The target is a WG repeat-containing protein from Providencia.

Target sequence: MMIRYVAGLMSLGLMSFLSTAQNLEQQFSLWVENKKDKIECFEPQSSFKYCLGERPNSGLAVFDQKGQEVYQLYYFDNWPDEAQDGVYRIRKENKIGFADAISGEVVIDAIYDCAYPFEAGKAKVGIGCETQTDGEHSWWVGGNWTTITR

Starting minibinder sequence: MRKMITREQRDELVRKLLRRIPVEKLELLADFPGLPMPGGPNPPPDVQEVLAEVEEEIRKQAEEAGYEPLSLNEVNLAILTAVDFIRDLQRQ

Structure prediction before any mutation:
């Protein structure tokens, strides 16, 4: 069915796509109204265990079905961590762990003070390390480091 | 750190998006799992092309509304809002 029409004899296709566009916007407005008092629950895919959302002024986090925050996404350079080897870094109670990129489930508990992304099935992680900064860049120093494998 | 747009402002951007982007393109996004998501599956070229078109339209609408340039998080949440809506329509 052709989408765009001009004036003149109205064909069924002309009325169809104009009505669809108006109907879709009206349906969206109703959909928004029906959700305005509900906790937002974005599901990136059906296998994702949690609701994806944002905290005011703190970036993306995931929430359970009761609206309780489960973890925050780890941010590097104002960007949510990209998954490497099927996992991405998370932050919970100021500690770093890892979650599965498909399900969102925690697969390595947030117990580390420092953690690099996985590369070739391994990640460097540290306890007792500290963040140093010059105001624009940050890096980790000190602590006891080890390599975890998955 | 600048102030993020509100949920209401994001929803208005999506409403305008629905006027400008053919629903078939939004359905293509709704059919692809994991959008937008850190570390989600790498979308195929046709999905990538639609994502770029949608992002460009969202950023254009935000500029016309006088908002500061949107972060990728804000763009992604607008895309997720549109995708959730389309998925909910498909379930009816």
């Amino acid at each position: 069915m052709m989408i765009r029409y001009v004036a003149g004899l109205m064909s069924l296709g002309l009325m169809s796509f104009l009505s669809t566009a108006q109907n879709l916007e009206q349906q969206f407005s109703l959909w928004v109204e029906n959700k305005k008092d509900k906790i937002e629950c974005f599901e990136p895919q059906s296998s994702f265990k949690y609701c994806l959302g944002e905290r005011p002024n703190s970036g993306l986090a995931v929430f359970d079905q009761k609206g309780q925050e489960v973890y925050q996404l780890y941010y590097f350079d104002n960007w949510p961590d990209e998954a490497q080897d099927g996992v991405y870094r998370i932050r919970k109670e100021n500690k770093i762990g890892f979650a599965d990129a498909i399900s969102g489930e925690v697969v390595i508990d947030a117990i580390y003070d420092c953690a690099y992304p996985f590369e070739a099935g391994k990640a460097k992680v540290g306890i007792g390390c500290e963040t140093q900064t010059d105001g624009e860049h940050s890096w980790w120093v000190g602590g006891n480091w080890t390599t975890i494998t998955r | 750190m600048r102030k993020m747009i509100t949920r209401e402002q994001r929803d208005e951007l999506v409403r305008k998006l629905l006027r400008r982007i053919p629903v078939e393109k939004l359905e293509l996004l709704a059919d692809f799992p994991g959008l937008p998501m850190p570390g989600g599956p790498n979308p195929p070229p046709d999905v990538q092309e639609v994502l770029a078109e949608v992002e460009e339209e969202i950023r254009k609408q935000a500029e016309e509304a006088g908002y500061e340039p949107l972060s990728l998080n804000e763009v992604n949440l607008a895309i997720l809002t549109a995708v959730d809506f389309i998925r909910d329509l498909q379930r009816q």

Every structure and binding outcome described here comes from computational prediction rather than measurement.

## Variant 1

Once P38D, N73I and L80R are in the binder sequence, predicted affinity is lower. In the starting design, which is the first reference, P38 rests against target L73 and P80, N73 hydrogen-bonds to target Y75, and L80 lies against target F42. The pose shifts, and none of the replacements keeps a steady contact. Charged groups probably suit these nonpolar surfaces poorly. The reference stands.

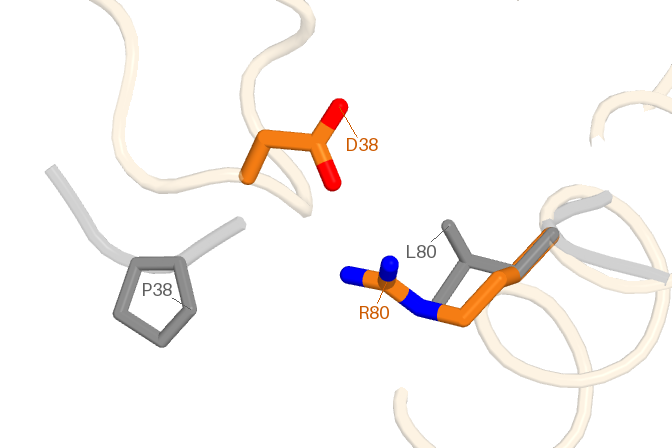
P38D and L80R, with old side chains in gray and new ones in orange; target residues, blue in the close-ups, are too distant to appear here. In every panel, a dashed line is a polar contact in that particular model; the text goes by what most predictions agree on, which may be fewer bonds.

## Variant 2

Against the target, D11E, N73L and D84N make for a better predicted binder. N84 stays beside target W31 and adds a hydrogen bond to the target's C41 backbone, plausibly because an amide can donate where a carboxylate cannot. L73 exchanges the bond to target Y75 for contact with target P80. E11 still meets target F28 and V32, despite the like charge of target E40 nearby. The pose shifts, and the binder's N-terminus engages target D77, N78 and W79. This variant becomes the reference.

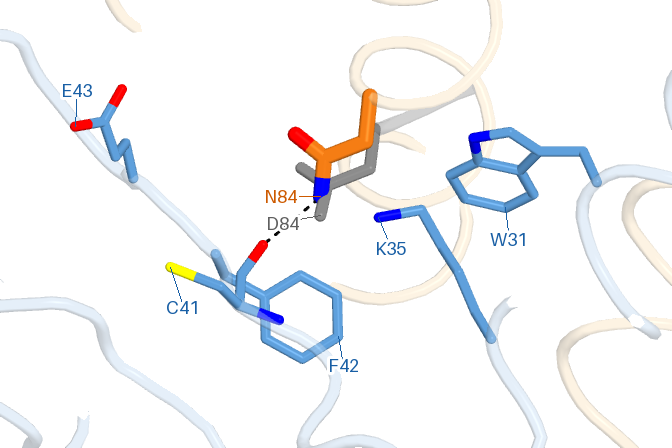
D84N with target W31, C41, F42 and E43.

## Variant 3

The short version for M4I, E11K and L35D: much worse predicted binding. In the reference, M4 nestles against target W79 and P80, E11 meets target F28 and V32, and L35 grazes target P44. The variant cannot be placed reliably on the target, so there are no new contacts to explain the loss. All three mutations are dropped.

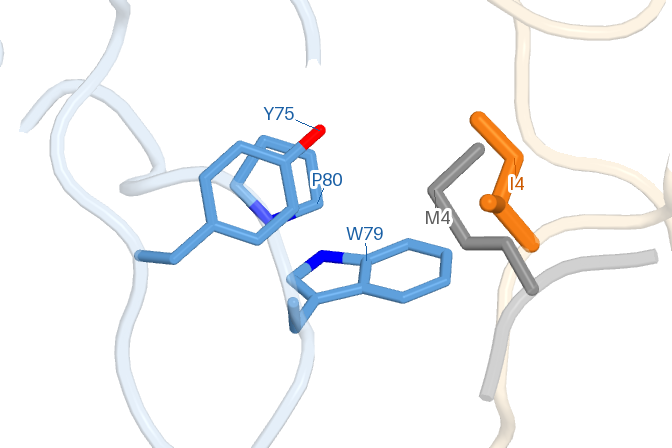
M4I with target Y75, W79 and P80.

## Variant 4

With M4L, P33M and T81E introduced, modelled binding drops sharply. T81 hydrogen-bonds to target E40, whereas E81 sets a negative charge beside it, probably turning attraction into repulsion. L4 loses target W79 and P80 and only brushes target Y75, while M33 makes glancing contact with target S46. The pose shifts and the N-terminal backbone bonds disappear. The reference is unchanged.

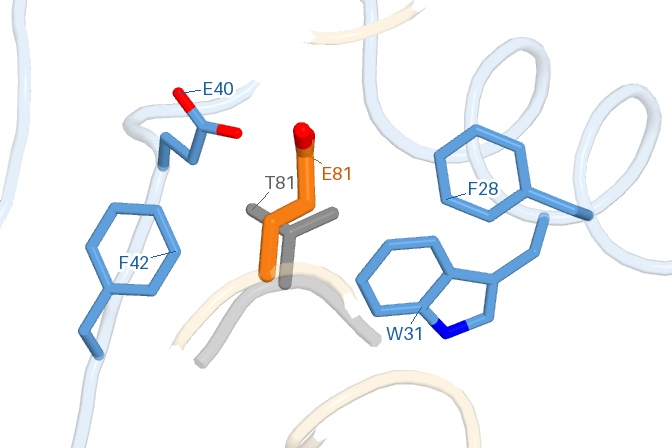
T81E with target F28, W31, E40 and F42.

## Variant 5

The variant carrying R7E, L18V and R19K behaves as a compromised binder in the prediction. R7 forms a salt bridge with target E40 and hydrogen-bonds to the target backbone at K35 and K38; E7 replaces these with a like-charge encounter. K19 keeps its charge but not the salt bridge to target E25, suggesting that arginine's reach or shape matters. The shorter V18 leaves target F28 for L24 and E25. None is retained.

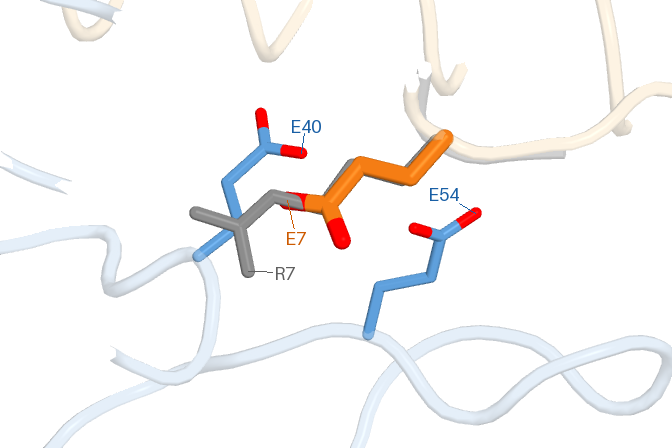
R7E with target E40 and E54.

## Variant 6

With E11D, N84Y and F85M, the binder is predicted to rank below the reference. F85 touches target L24, Q27, F28 and W31; the flexible M85 loses Q27 and offers the aromatic residues no ring in return. Y84 reaches target F42 and trades the C41 backbone bond for one to E43. D11 keeps its nonpolar contacts, but the bond from binder T81 to target E40 is lost. The reference stays.

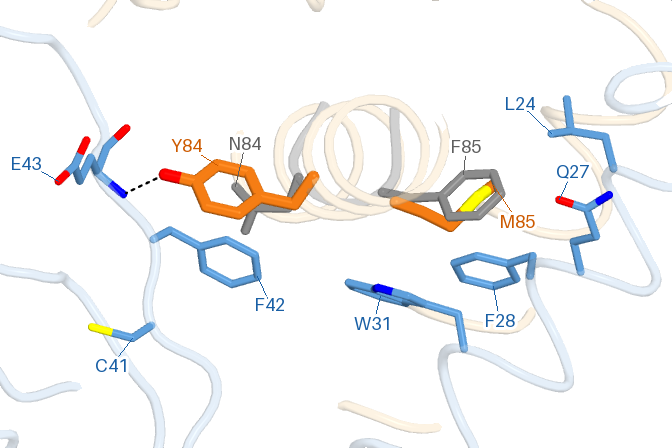
F85M and N84Y with target L24, Q27, F28, W31, C41, F42 and E43.

## Variant 7

Once R2L, R7F and R19Y are in place, predicted affinity is much lower. F7 spreads across target E40, E54, R55 and P56 but forms no salt bridge, and Y19 gives up the one to target E25. L2 loses the backbone bond and packing that R2 makes with target W79. As in variant 5, the result suggests that the target's glutamates favor arginine partners. These mutations are discarded.

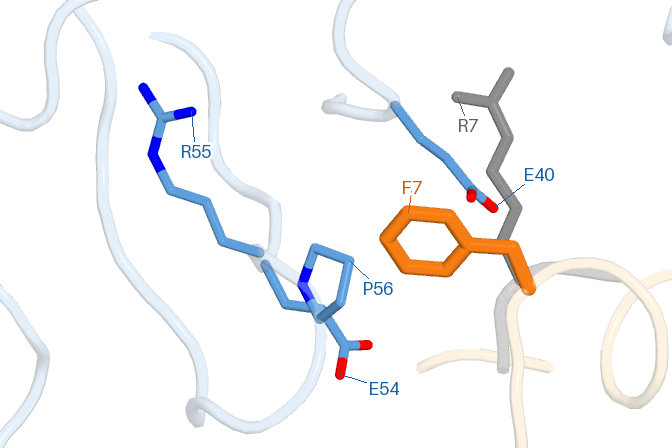
R7F with target E40, E54, R55 and P56.

## Variant 8

Against the target, L35A, M37L and G40D yield a stronger predicted binder. The small A35 settles against target P44, which L35 only skims. L37 loses methionine's contact with that proline, and D40 has no steady partner where G40 grazes target Q45. Alanine may let this binder loop sit closer, but the contacts explain little of the gain. This is the new reference.

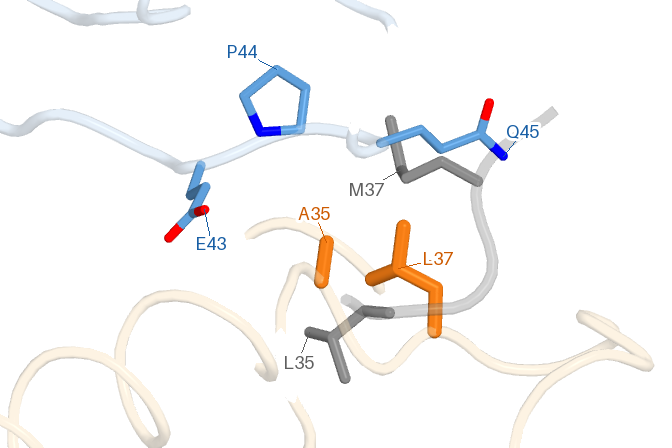
M37L and L35A with target E43, P44 and Q45.

## Variant 9

For E11Q, A35I and E74Q, the verdict is worse predicted binding. Q11 preserves contact with target F28 and V32 and removes the like charge near target E40, but any relief is not enough. Q74 still lies against target W79. The bulkier I35 makes only slight contact with target P44, consistent with a preference for a small residue, and several of the binder's N-terminal contacts vanish. The reference holds.

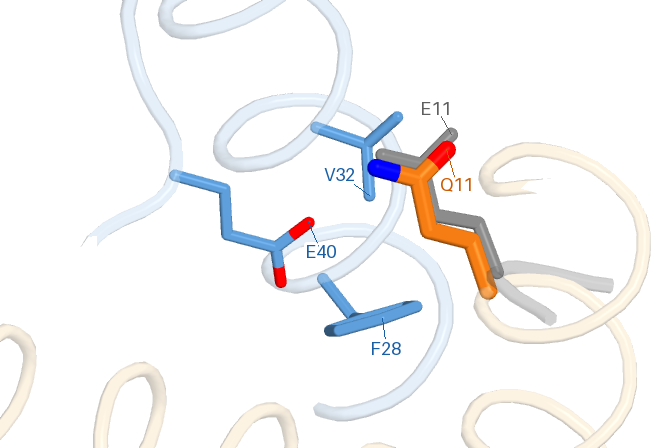
E11Q with target F28, V32 and E40.

## Variant 10

With K3R, E74G and L89Y introduced, modelled binding falls steeply. R3 loses lysine's contact with target N78. G74 has no side chain to lay against target W79, and glycine may also loosen the binder's fourth helix. Y89 adds target L24 to the existing Q27 contact, evidently too little to compensate. Nothing is carried forward.

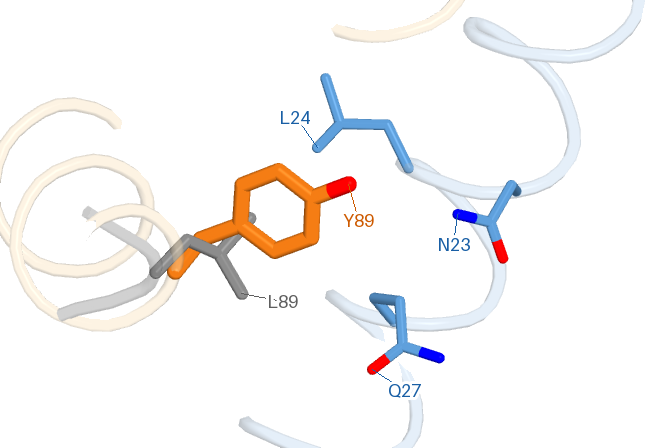
L89Y with target N23, L24 and Q27.

## Variant 11

The variant carrying K3P, I5R and D31S behaves as an improved binder in the prediction. P3 has less contact with target N78 than K3 does, and positions 5 and 31 have no steady partner before or after. The pose shifts, however: the backbone bond of binder R2 moves from target W79 to N78, and binder M4 moves to target Y75. The benefit may be indirect, perhaps from proline stiffening the N-terminus. This variant becomes the reference.

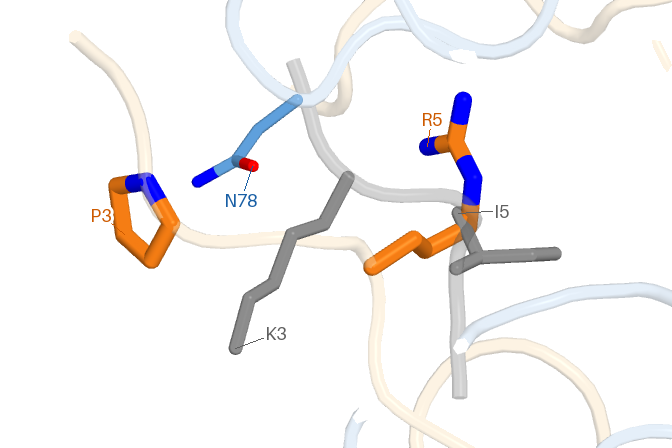
K3P and I5R with target N78.

## Variant 12

With R2M, L72F and L80R, the binder is expected to rank far below the reference. M2 loses target N78 and W79, and the larger F72 loses leucine's contact with target A101. L80 fits against target E40, C41 and F42; R80 retains only F42, although it adds a hydrogen bond to the target's E43 backbone. The pose shifts and further N-terminal contacts are lost. The reference remains.

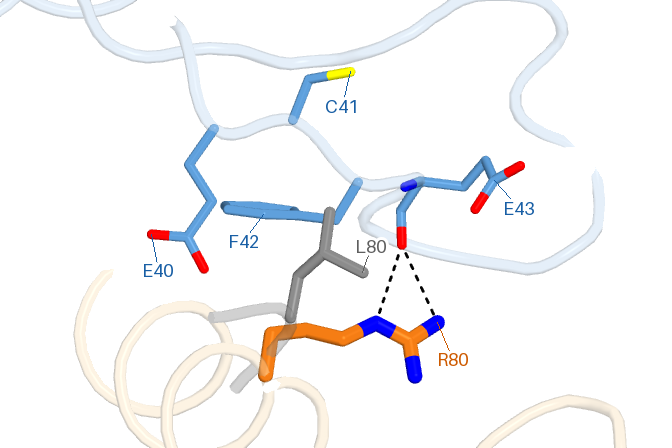
L80R with target E40, C41, F42 and E43.

## Variant 13

Once R2V, R15F and L80R are in the sequence, affinity is expected to be much lower. F15 lies against target F28 and E25 but cannot reproduce the hydrogen bond from R15 to target S29. In a shifted pose, V2 loses its target contacts and R80 again keeps only target F42. Every variant containing L80R has fared worse, which suggests that the site prefers leucine, although the mutation never appears alone. All three are set aside.

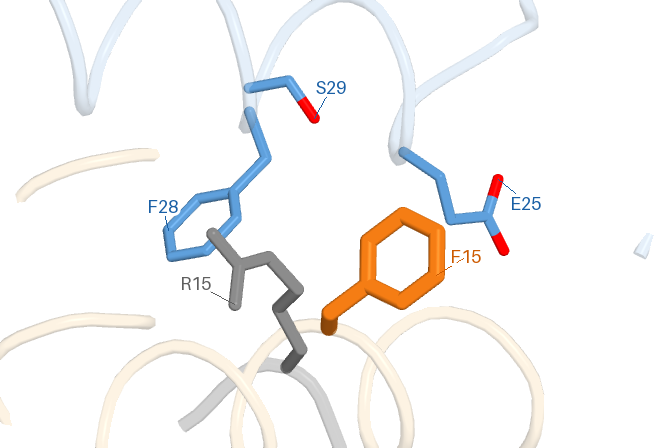
R15F with target E25, F28 and S29.

## Variant 14

Against the target, T6S, V14I and P43L make for a better predicted binder. I14 keeps valine's contact with target F28, and its extra carbon may fill the space more snugly. Positions 6 and 43 have no steady target contact in either design. Elsewhere, binder L77 gains target G53, binder L80 gains target L52, and binder T81 regains its bond to target E40. No single mutation can be credited, and together they form the new reference.

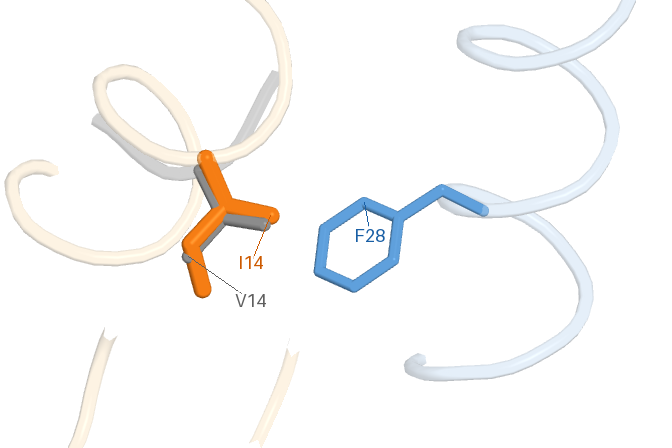
V14I with target F28.

## Variant 15

The short version for A35P, S71K and F85P: binding is predicted to be far weaker. In the reference, A35 now contacts target F42 and makes a backbone hydrogen bond to target S46. P35, which lacks a backbone NH, loses the bond and only brushes both residues. P85 gives up target L24 and Q27 and probably distorts the fourth helix. K71 adds target E82 to its P80 contact, but the set is rejected.

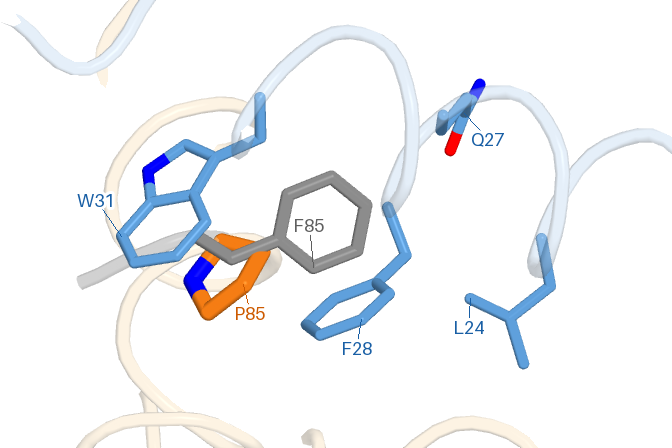
F85P with target L24, Q27, F28 and W31.

## The final design

The best design is variant 14, which also carries the mutations of variants 2, 8 and 11. It is predicted to bind far better than the starting design, and its interface is modelled with confidence.

Final sequence: MRPMRSREQREELIRKLLRRIPVEKLELLASFPGAPLPGDPNLPPDVQEVLAEVEEEIRKQAEEAGYEPLSLLEVNLAILTAVNFIRDLQRQ

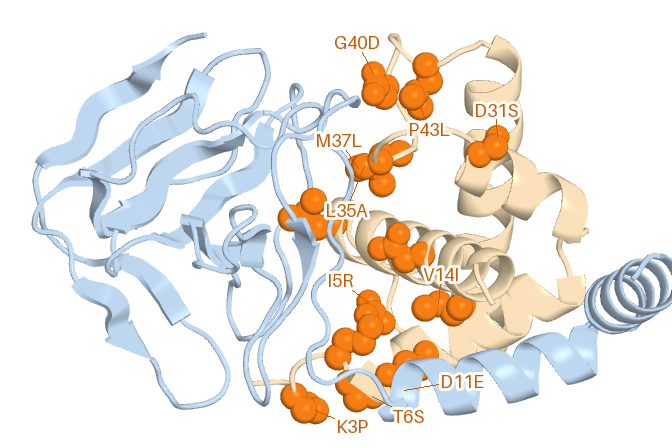
The final complex, with the target in pale blue, the binder in pale orange and side chains that differ from the start as orange spheres.

## What the target wants

The predictions favor nonpolar cover for two target surfaces. Binder I14, L18, V23 and F85 lie over the helical patch formed by target L24, F28 and W31, while binder L77 and L80 cover target F42, L52 and L60. Between them, neutral hydrogen-bonding side chains appear to fit best: T81 and N84 engage target E40 and the C41 backbone.

Around this core, the predictions favor arginine. Binder R7 and R10 pair with target E54 in the final pose, R19 pairs with target E25, and R15 bonds to target S29. They also favor a small residue with a free backbone NH at binder position 35, and an N-terminus whose M1, R2 and M4 lie along the target loop from Y75 to W79.

Because mutations come in groups, each preference is an inference. The changes to avoid are those associated with weaker predicted binding: an acid at binder position 7 or 81, arginine at 80, bulk at 35, glycine or proline in the fourth helix, and loss of the interface arginines or the ring of F85.